# Substitutions in a minibinder directed at an SprT-like protein

Target, an SprT-like family protein from the FCB group: MNIPSAEYFEVFLDKIYHCKKPFEVKVRDRMPKTRMGSYSPSFYRINIYSKWIVACPLEEIAIHEYAHHIHWTEHEGHRRKGDDRMHGKNFWRIYSALMSNAIRLGLYNDNLIEDIVTK

Starting binder, a 63-residue minibinder: EETLEEFQSGENAQVAEKVADFIEDFFKKSGGDDDSEPSIFQLHRLITKYIKILLKKLKKKKK

Predicted complex (target, then binder):
């Protein structure tokens, strides 16, 4: 049961997709009732609430918030309407592409359950 | 340097389009608020499973 550092998540997310705008990750030792992570557009800051590791892999939380950062800075996410509302179609397209690439590259599943390789 | 448009147009785009449509349909059928954290948790597990299925199908096209 290891809580990765902010640097781990910053490197992890950058390997999936290199965003043109900088961001920072904060790993906070808390478990808020209504959220597992958050994104602060004013500071380009991704918050991961690490006590939620009991319910969800923290990497999924990181990817979710990174999709907000990309949507906000590299697409029309600041408009907050239609397909560009906070969890609209364009957010989910970005999130799904990030998760797909993480899985394709083995970044998401490398350390979970090892395959029993028989030969 | 890869742009967002390029990142979203390759093999990841094929998966992302299907997943985005699935998610949009899920919220319409459930009538749920798409800003709800419990709904997002349910979606994370479903999306990961669905992506793995789609990626396996893409690999099987190669002979």

The site centred on the target helix from Lys89 to Arg104, which faced binder helices 2 and 3. Binder helix 1 lay near target Tyr17, and the start of helix 3 near target Met36 and His64. All structures and outcomes here were computed, and none was measured in an assay. Each mutant was built on, and compared with, the best design so far, called the incumbent.

## 1. E1Q

Binder Glu1, at the N terminus, had no stable target contact. After E1Q, predicted affinity was about level with the starting design, which remained the incumbent. Gln1 rested against target His18, but a contact from a presumably mobile terminus appeared to add little.

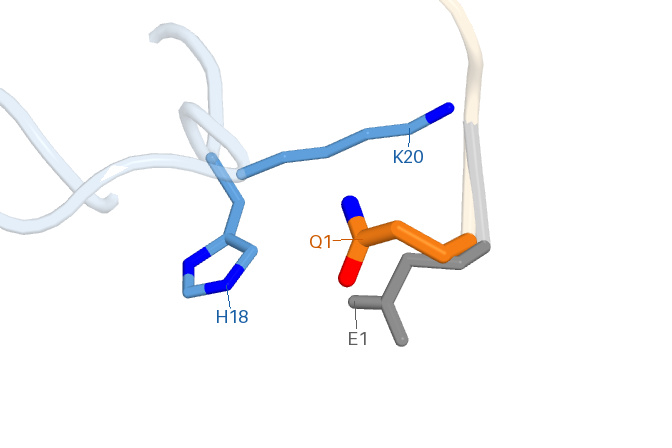
E1Q near target His18 and Lys20, with the old side chain gray, the new one orange and target residues blue. The close-ups each come from a single predicted structure, whose polar contacts are dashed; the description keeps to bonds found in a majority of the models.

## 2. Q8D/F27H

Binder Gln8, in helix 1, grazed target Arg93 and Ile94, while binder Phe27, in helix 2, grazed target Trp92. The modeled complex suggested essentially unchanged binding, and the incumbent stood. Asp8 had no lasting contact and His27 stayed marginal, consistent with peripheral roles.

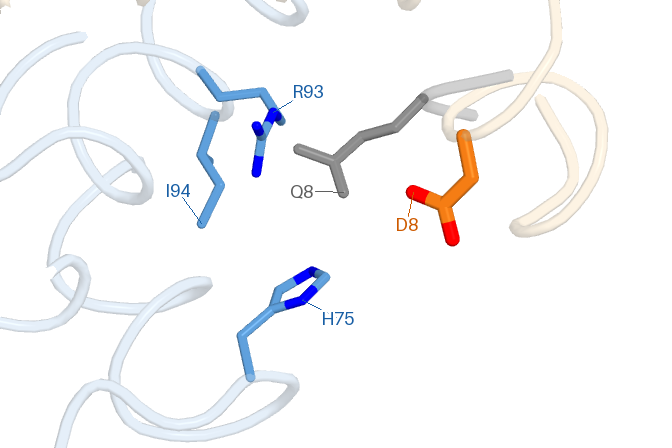
Q8D with target His75, Arg93 and Ile94.

## 3. F7L/I47V

Binder Phe7, in helix 1, packed against target Tyr17, Ala97, Leu98 and Asn101; binder Ile47, in helix 3, met target Trp92 and Tyr95. The pair was predicted to strengthen the interaction and was carried forward. Both smaller residues kept their partners, while binder Thr48 gained a hydrogen bond to target Tyr95 and binder Ile51 reached target Tyr95 and Ser96. Reduced bulk may have let helix 3 settle, although neither substitution was tested alone.

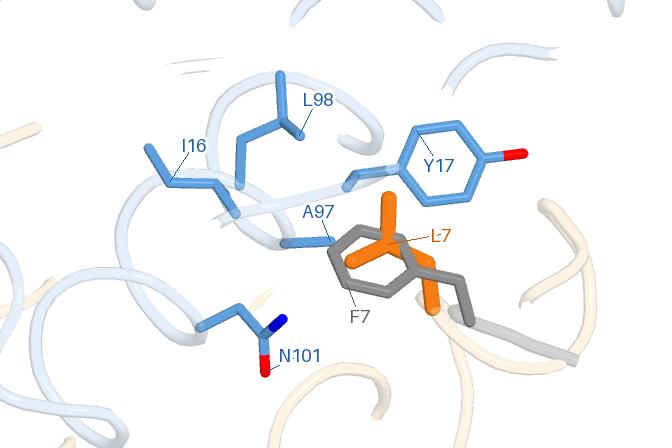
F7L with target Tyr17, Ala97, Leu98 and Asn101.

## 4. E2K/L4A/K49L

Binder Glu2 brushed target Tyr17 and His18, and binder Lys49 had no regular partner. Binder Leu4 packed against target Ile70, Glu74 and His75, with a backbone hydrogen bond to target Tyr17. Introducing these substitutions sharply lowered predicted affinity, and they were discarded. Ala4 retained only target His75, while Lys2 and Leu49 held no contacts. Loss of the leucine's packing was a plausible, though not isolated, cause.

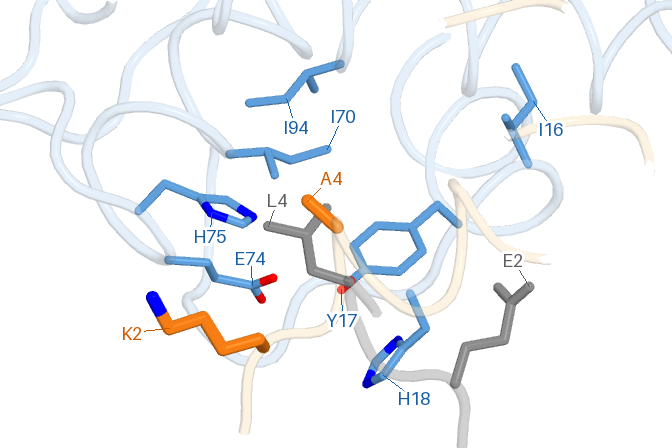
L4A and E2K with target Tyr17, His18, Ile70, Glu74 and His75.

## 5. E2K/R45Y/I53L

In helix 3, binder Arg45 lay against target Cys56 and formed a salt bridge with target Glu60. Binder Glu2 was marginal, and Ile53 had no stable contact. With this mutant, binding was expected to decrease, so the incumbent was retained. Tyr45 and Leu53 engaged nothing consistently, and Lys2 only skimmed target Lys20. Removing the positive charge beside target Glu60 may have contributed.

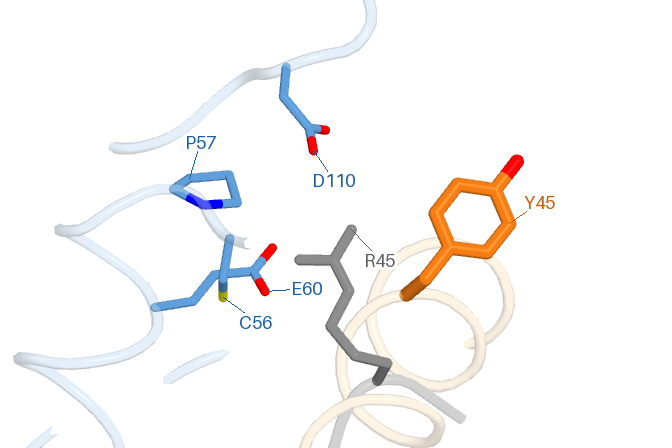
R45Y with target Cys56, Pro57, Glu60 and Asp110.

## 6. E24F

Binder Glu24, in helix 2, formed a salt bridge with target Lys89. After E24F, the binder showed a predicted loss of affinity, and the mutant was dropped. Phe24 packed against that lysine, but the pose shifted and binder Asn12 lost its hydrogen bond to target Arg104. An aromatic ring was apparently a poor exchange for charge pairing.

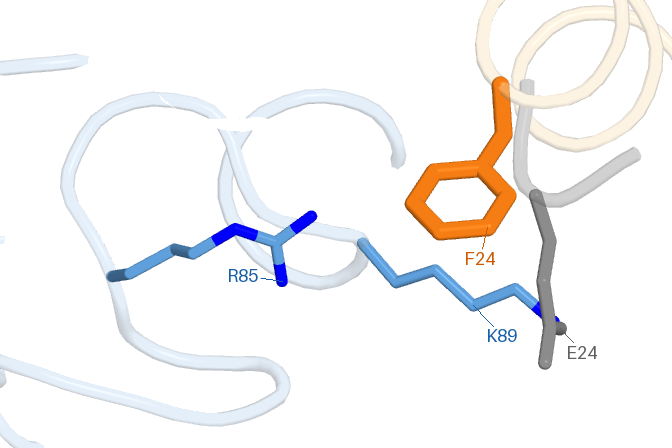
E24F with target Arg85 and Lys89.

## 7. E2Q/A20S/L55F

Binder Ala20, in helix 2, contacted target Lys89 and Arg93; binder Leu55, in helix 3, contacted target Ser100, Ile103 and Arg104; binder Glu2 was peripheral. Modeling suggested looser binding, and the incumbent was kept. Gln2 and Ser20 made only glancing contacts, Phe55 lost target Ile103, and binder Glu11 lost its salt bridge to target Arg104. Poorer packing at position 20 or 55 could have been responsible.

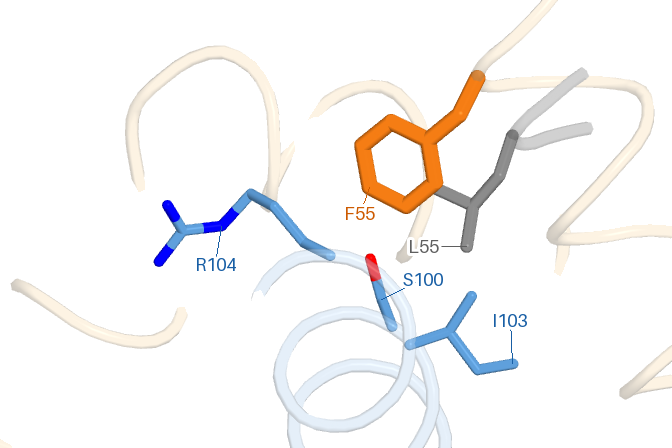
L55F with target Ser100, Ile103 and Arg104.

## 8. L4I/L7E/F27I

Binder Leu4 and Leu7 held helix 1 against a patch including target Tyr17, Ile70 and Leu98, whereas binder Phe27 lacked a stable contact. The combination was predicted to weaken the interaction greatly and was set aside. No reliable pose emerged. Burying a carboxylate at position 7 was a likely liability, although the other substitutions could not be excluded.

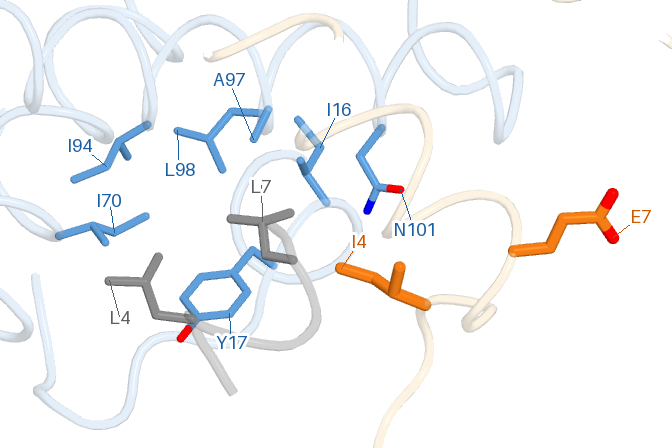
L4I and L7E, overlaid on the incumbent's pose, with target Tyr17, Ile70, Ala97 and Leu98.

## 9. E11F/N12E/F41L

In helix 2, binder Glu11 paired with target Arg104, and binder Asn12 lay against target Ala97 while hydrogen bonding to target Ser100 and Arg104. Binder Phe41, in helix 3, contacted target Met36 and Cys56. Introducing the substitutions greatly reduced predicted affinity, and none was kept. The binder could not be placed with confidence. Disrupted polar contacts, the missing ring, or both may have been involved.

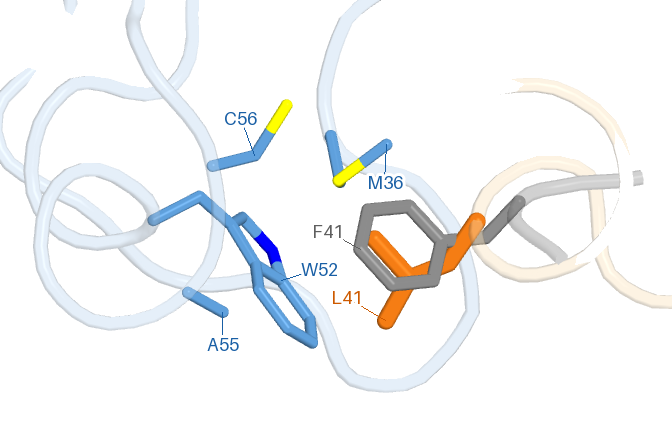
F41L with target Met36, Trp52, Ala55 and Cys56.

## 10. L4M/I51V

Binder Leu4 sat against target Ile70, Glu74 and His75, and binder Ile51 against target Tyr95, Ser96 and Met99. For this mutant, binding was expected to fall steeply, leaving the incumbent in place. No dependable complex was obtained. Both substitutions preserved hydrophobicity, suggesting that shape mattered at one or both positions.

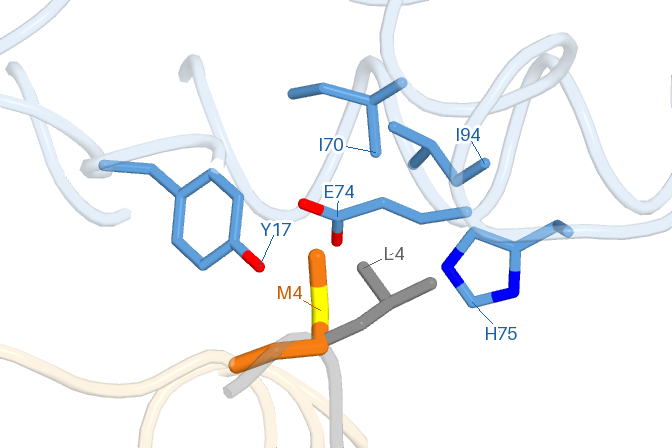
L4M with target Tyr17, Ile70, Glu74 and His75.

## 11. I23V

Binder Ile23, in helix 2, packed against target Trp92. After I23V, the binder showed a predicted gain in affinity and became the incumbent. Val23 kept the tryptophan contact, and binder Thr48 gained packing with target Met99 and Tyr108, although some contacts elsewhere lapsed. Removing a methyl group may have eased the fit around the bulky indole.

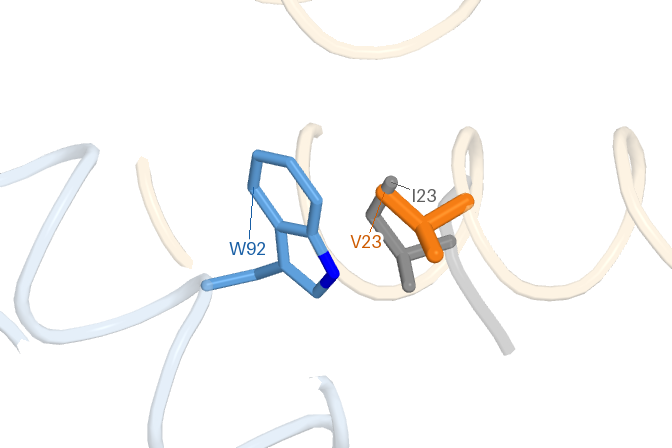
I23V with target Trp92.

## 12. E2P

Binder Glu2, in the N-terminal loop, now rested on target Tyr17. The modeled complex suggested that E2P hardly altered binding, and it was not adopted. Pro2 only grazed the tyrosine, implying that the glutamate's contact was dispensable.

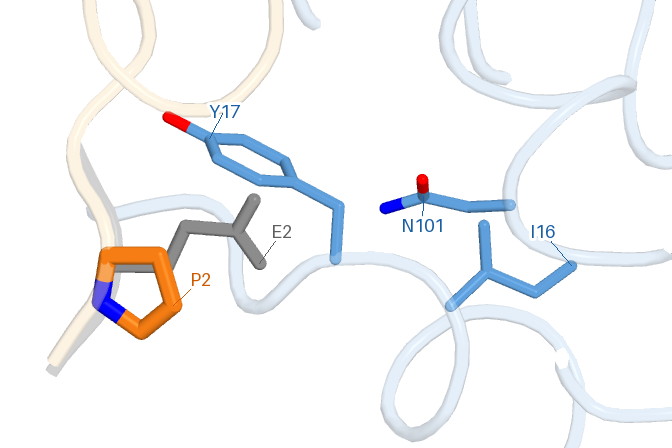
E2P with target Ile16, Tyr17 and Asn101.

## 13. D34P

Binder Asp34, in the loop preceding helix 3, formed a salt bridge with target Arg85. D34P was predicted to leave the interaction much as it was, and the incumbent stood. Pro34 gave up the bridge and brushed target His87. That bridge had come and gone between models, so it probably contributed little.

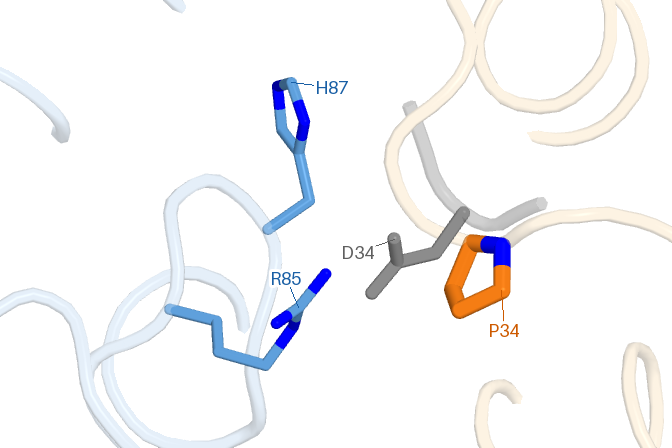
D34P with target Arg85 and His87.

## 14. H44L

Binder His44, in helix 3, hydrogen bonded to target Glu60 and His64 and packed against both, as well as target Tyr95. Introducing H44L raised predicted affinity, and it was carried forward. Leu44 lost the hydrogen bonds but kept the packing and added target Trp92. Nonpolar contact with the aromatic rings seemed to outweigh polar bonds that carried a desolvation cost.

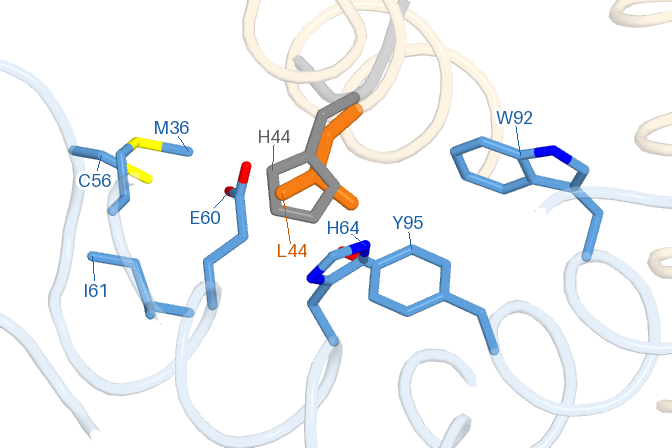
H44L with target Glu60, His64, Trp92 and Tyr95.

## 15. I51Y

Binder Ile51 occupied the surface formed by target Tyr95, Ser96 and Met99. With I51Y, binding was expected to decrease greatly, and the mutant was rejected. No trustworthy pose was found. Tyrosine was probably too large for a position that appeared closely fitted to isoleucine.

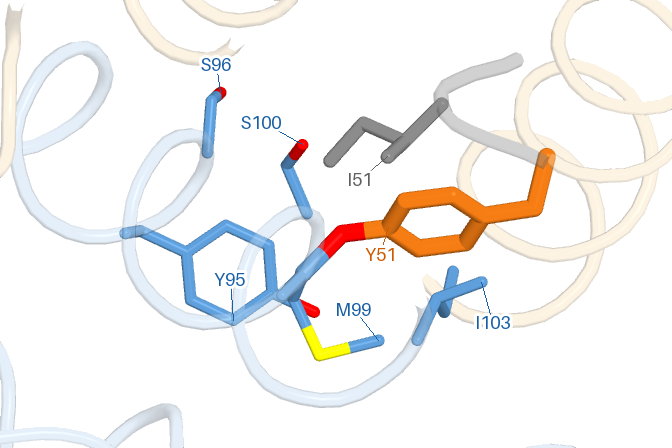
I51Y with target Tyr95, Ser96, Met99, Ser100 and Ile103.

## 16. A20N/D34P/F41Y

In the incumbent, binder Ala20 and Asp34 had no stable contacts, and binder Phe41 lay against target Met36. After these substitutions, predicted affinity rose, and the mutant became the incumbent. Asn20 packed against target Lys89 and hydrogen bonded to its backbone. Tyr41 contacted target Arg35, Met36 and His64 and hydrogen bonded to the backbone of target Met36 and Gly37. Pro34 remained marginal and had been neutral alone, so the new hydrogen bonds were the likelier source of the gain.

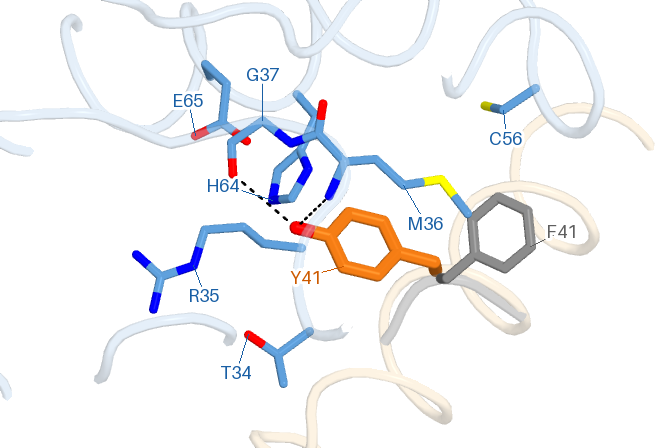
F41Y with target Arg35, Met36, Gly37 and His64.

## 17. E1H/E37D/P38E

Binder Glu37, just before helix 3, contacted target Thr34 and formed a salt bridge with target Arg35; binder Glu1 and Pro38 had no regular partners. Modeling suggested no appreciable change in binding, and the incumbent was retained. The shorter Asp37 kept target Thr34 but lost the bridge, His1 met target His18, and Glu38 stayed unengaged. These loop contacts appeared either minor or mutually offsetting.

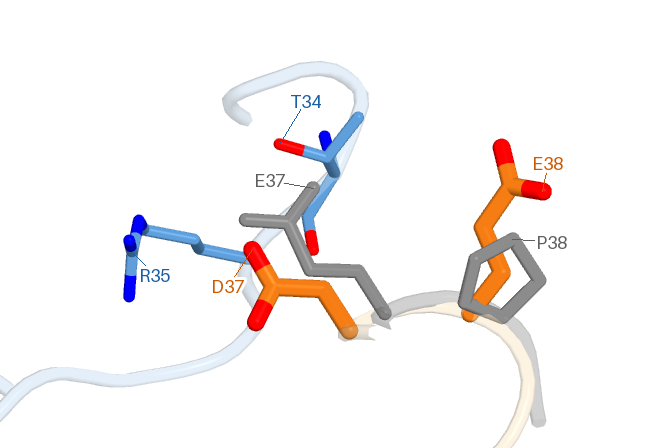
E37D and P38E with target Thr34 and Arg35.

## 18. F26I/Q42E/K52M

Binder Lys52, in helix 3, formed a salt bridge with target Asp110, while binder Phe26 and Gln42 lacked stable contacts. The combination was predicted to strengthen the interaction and was carried forward. Met52 packed against the aspartate, and Ile26 and Glu42 remained unengaged. The contacts did not explain the gain.

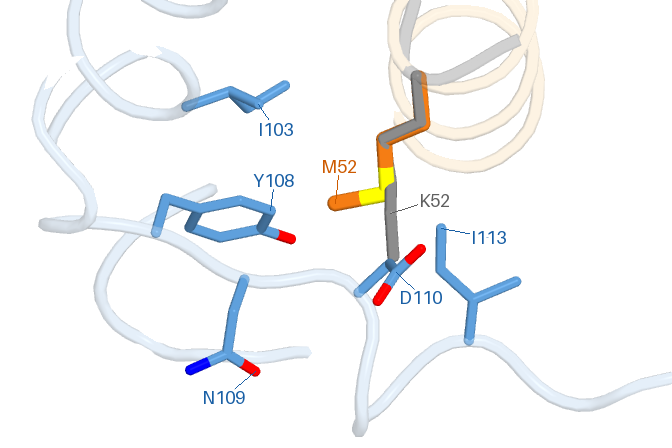
K52M with target Ile103, Tyr108, Asp110 and Ile113.

## 19. L43Y

Binder Leu43, in helix 3, packed against target Trp92. Introducing L43Y lowered predicted affinity, and the incumbent was kept. Tyr43 made no sustained target contact, suggesting that its larger ring could not take the leucine's place beside the indole.

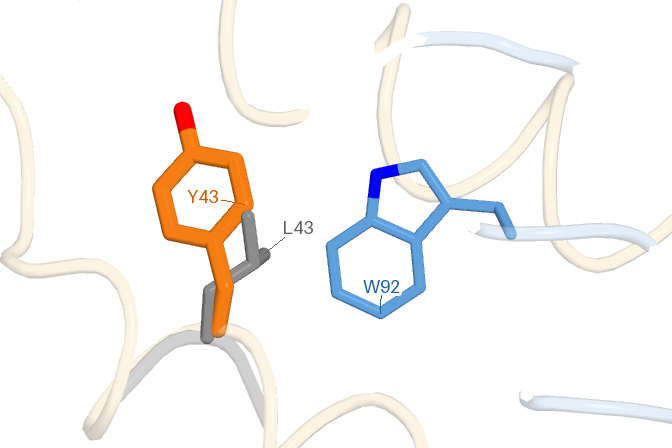
L43Y with target Trp92.

## Final design and requirements of the site

The best design was mutant 18, which carried F7L/A20N/I23V/F26I/D34P/F41Y/Q42E/H44L/I47V/K52M. Its interface was modeled with confidence, and its predicted binding far exceeded that of the starting design.

Final binder: EETLEELQSGENAQVAEKVNDFVEDIFKKSGGDPDSEPSIYELLRLVTKYIMILLKKLKKKKK

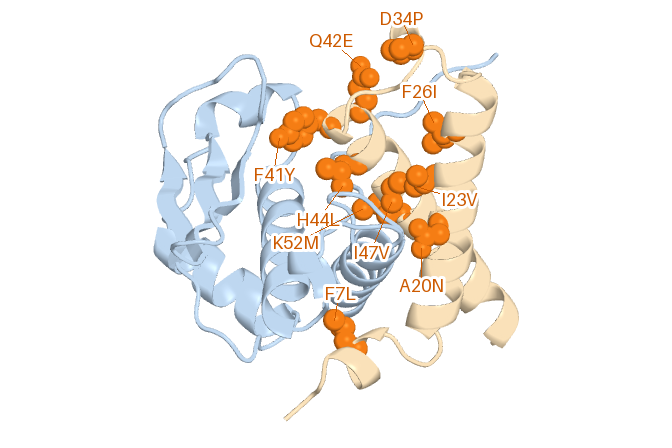
The final complex, with the target pale blue, the binder pale orange and side chains differing from the start shown as orange spheres.

The predictions favored compact aliphatic side chains around target Trp92 and Tyr95: binder Val23, Leu43, Leu44, Val47 and Ile51. Single substitutions supported positions 23, 43, 44 and 51 most directly. Leucines at binder positions 4 and 7 secured the patch around target Tyr17, although they were only varied in combinations.

Around this core, the models favored polar groups with specific partners: binder Tyr41 and Asn20 with the target backbone, binder Arg45 with target Glu60, binder Thr48 with target Tyr95, and binder Glu11 and Asn12 with target Arg104. Binder positions 1, 2, 34, 37 and 38 tolerated change.

The predictions argued against tyrosine at binder positions 43 and 51 and phenylalanine in place of Glu24. Less directly, they disfavored replacing binder Leu4, placing a charge at position 7, or removing the charge of Arg45.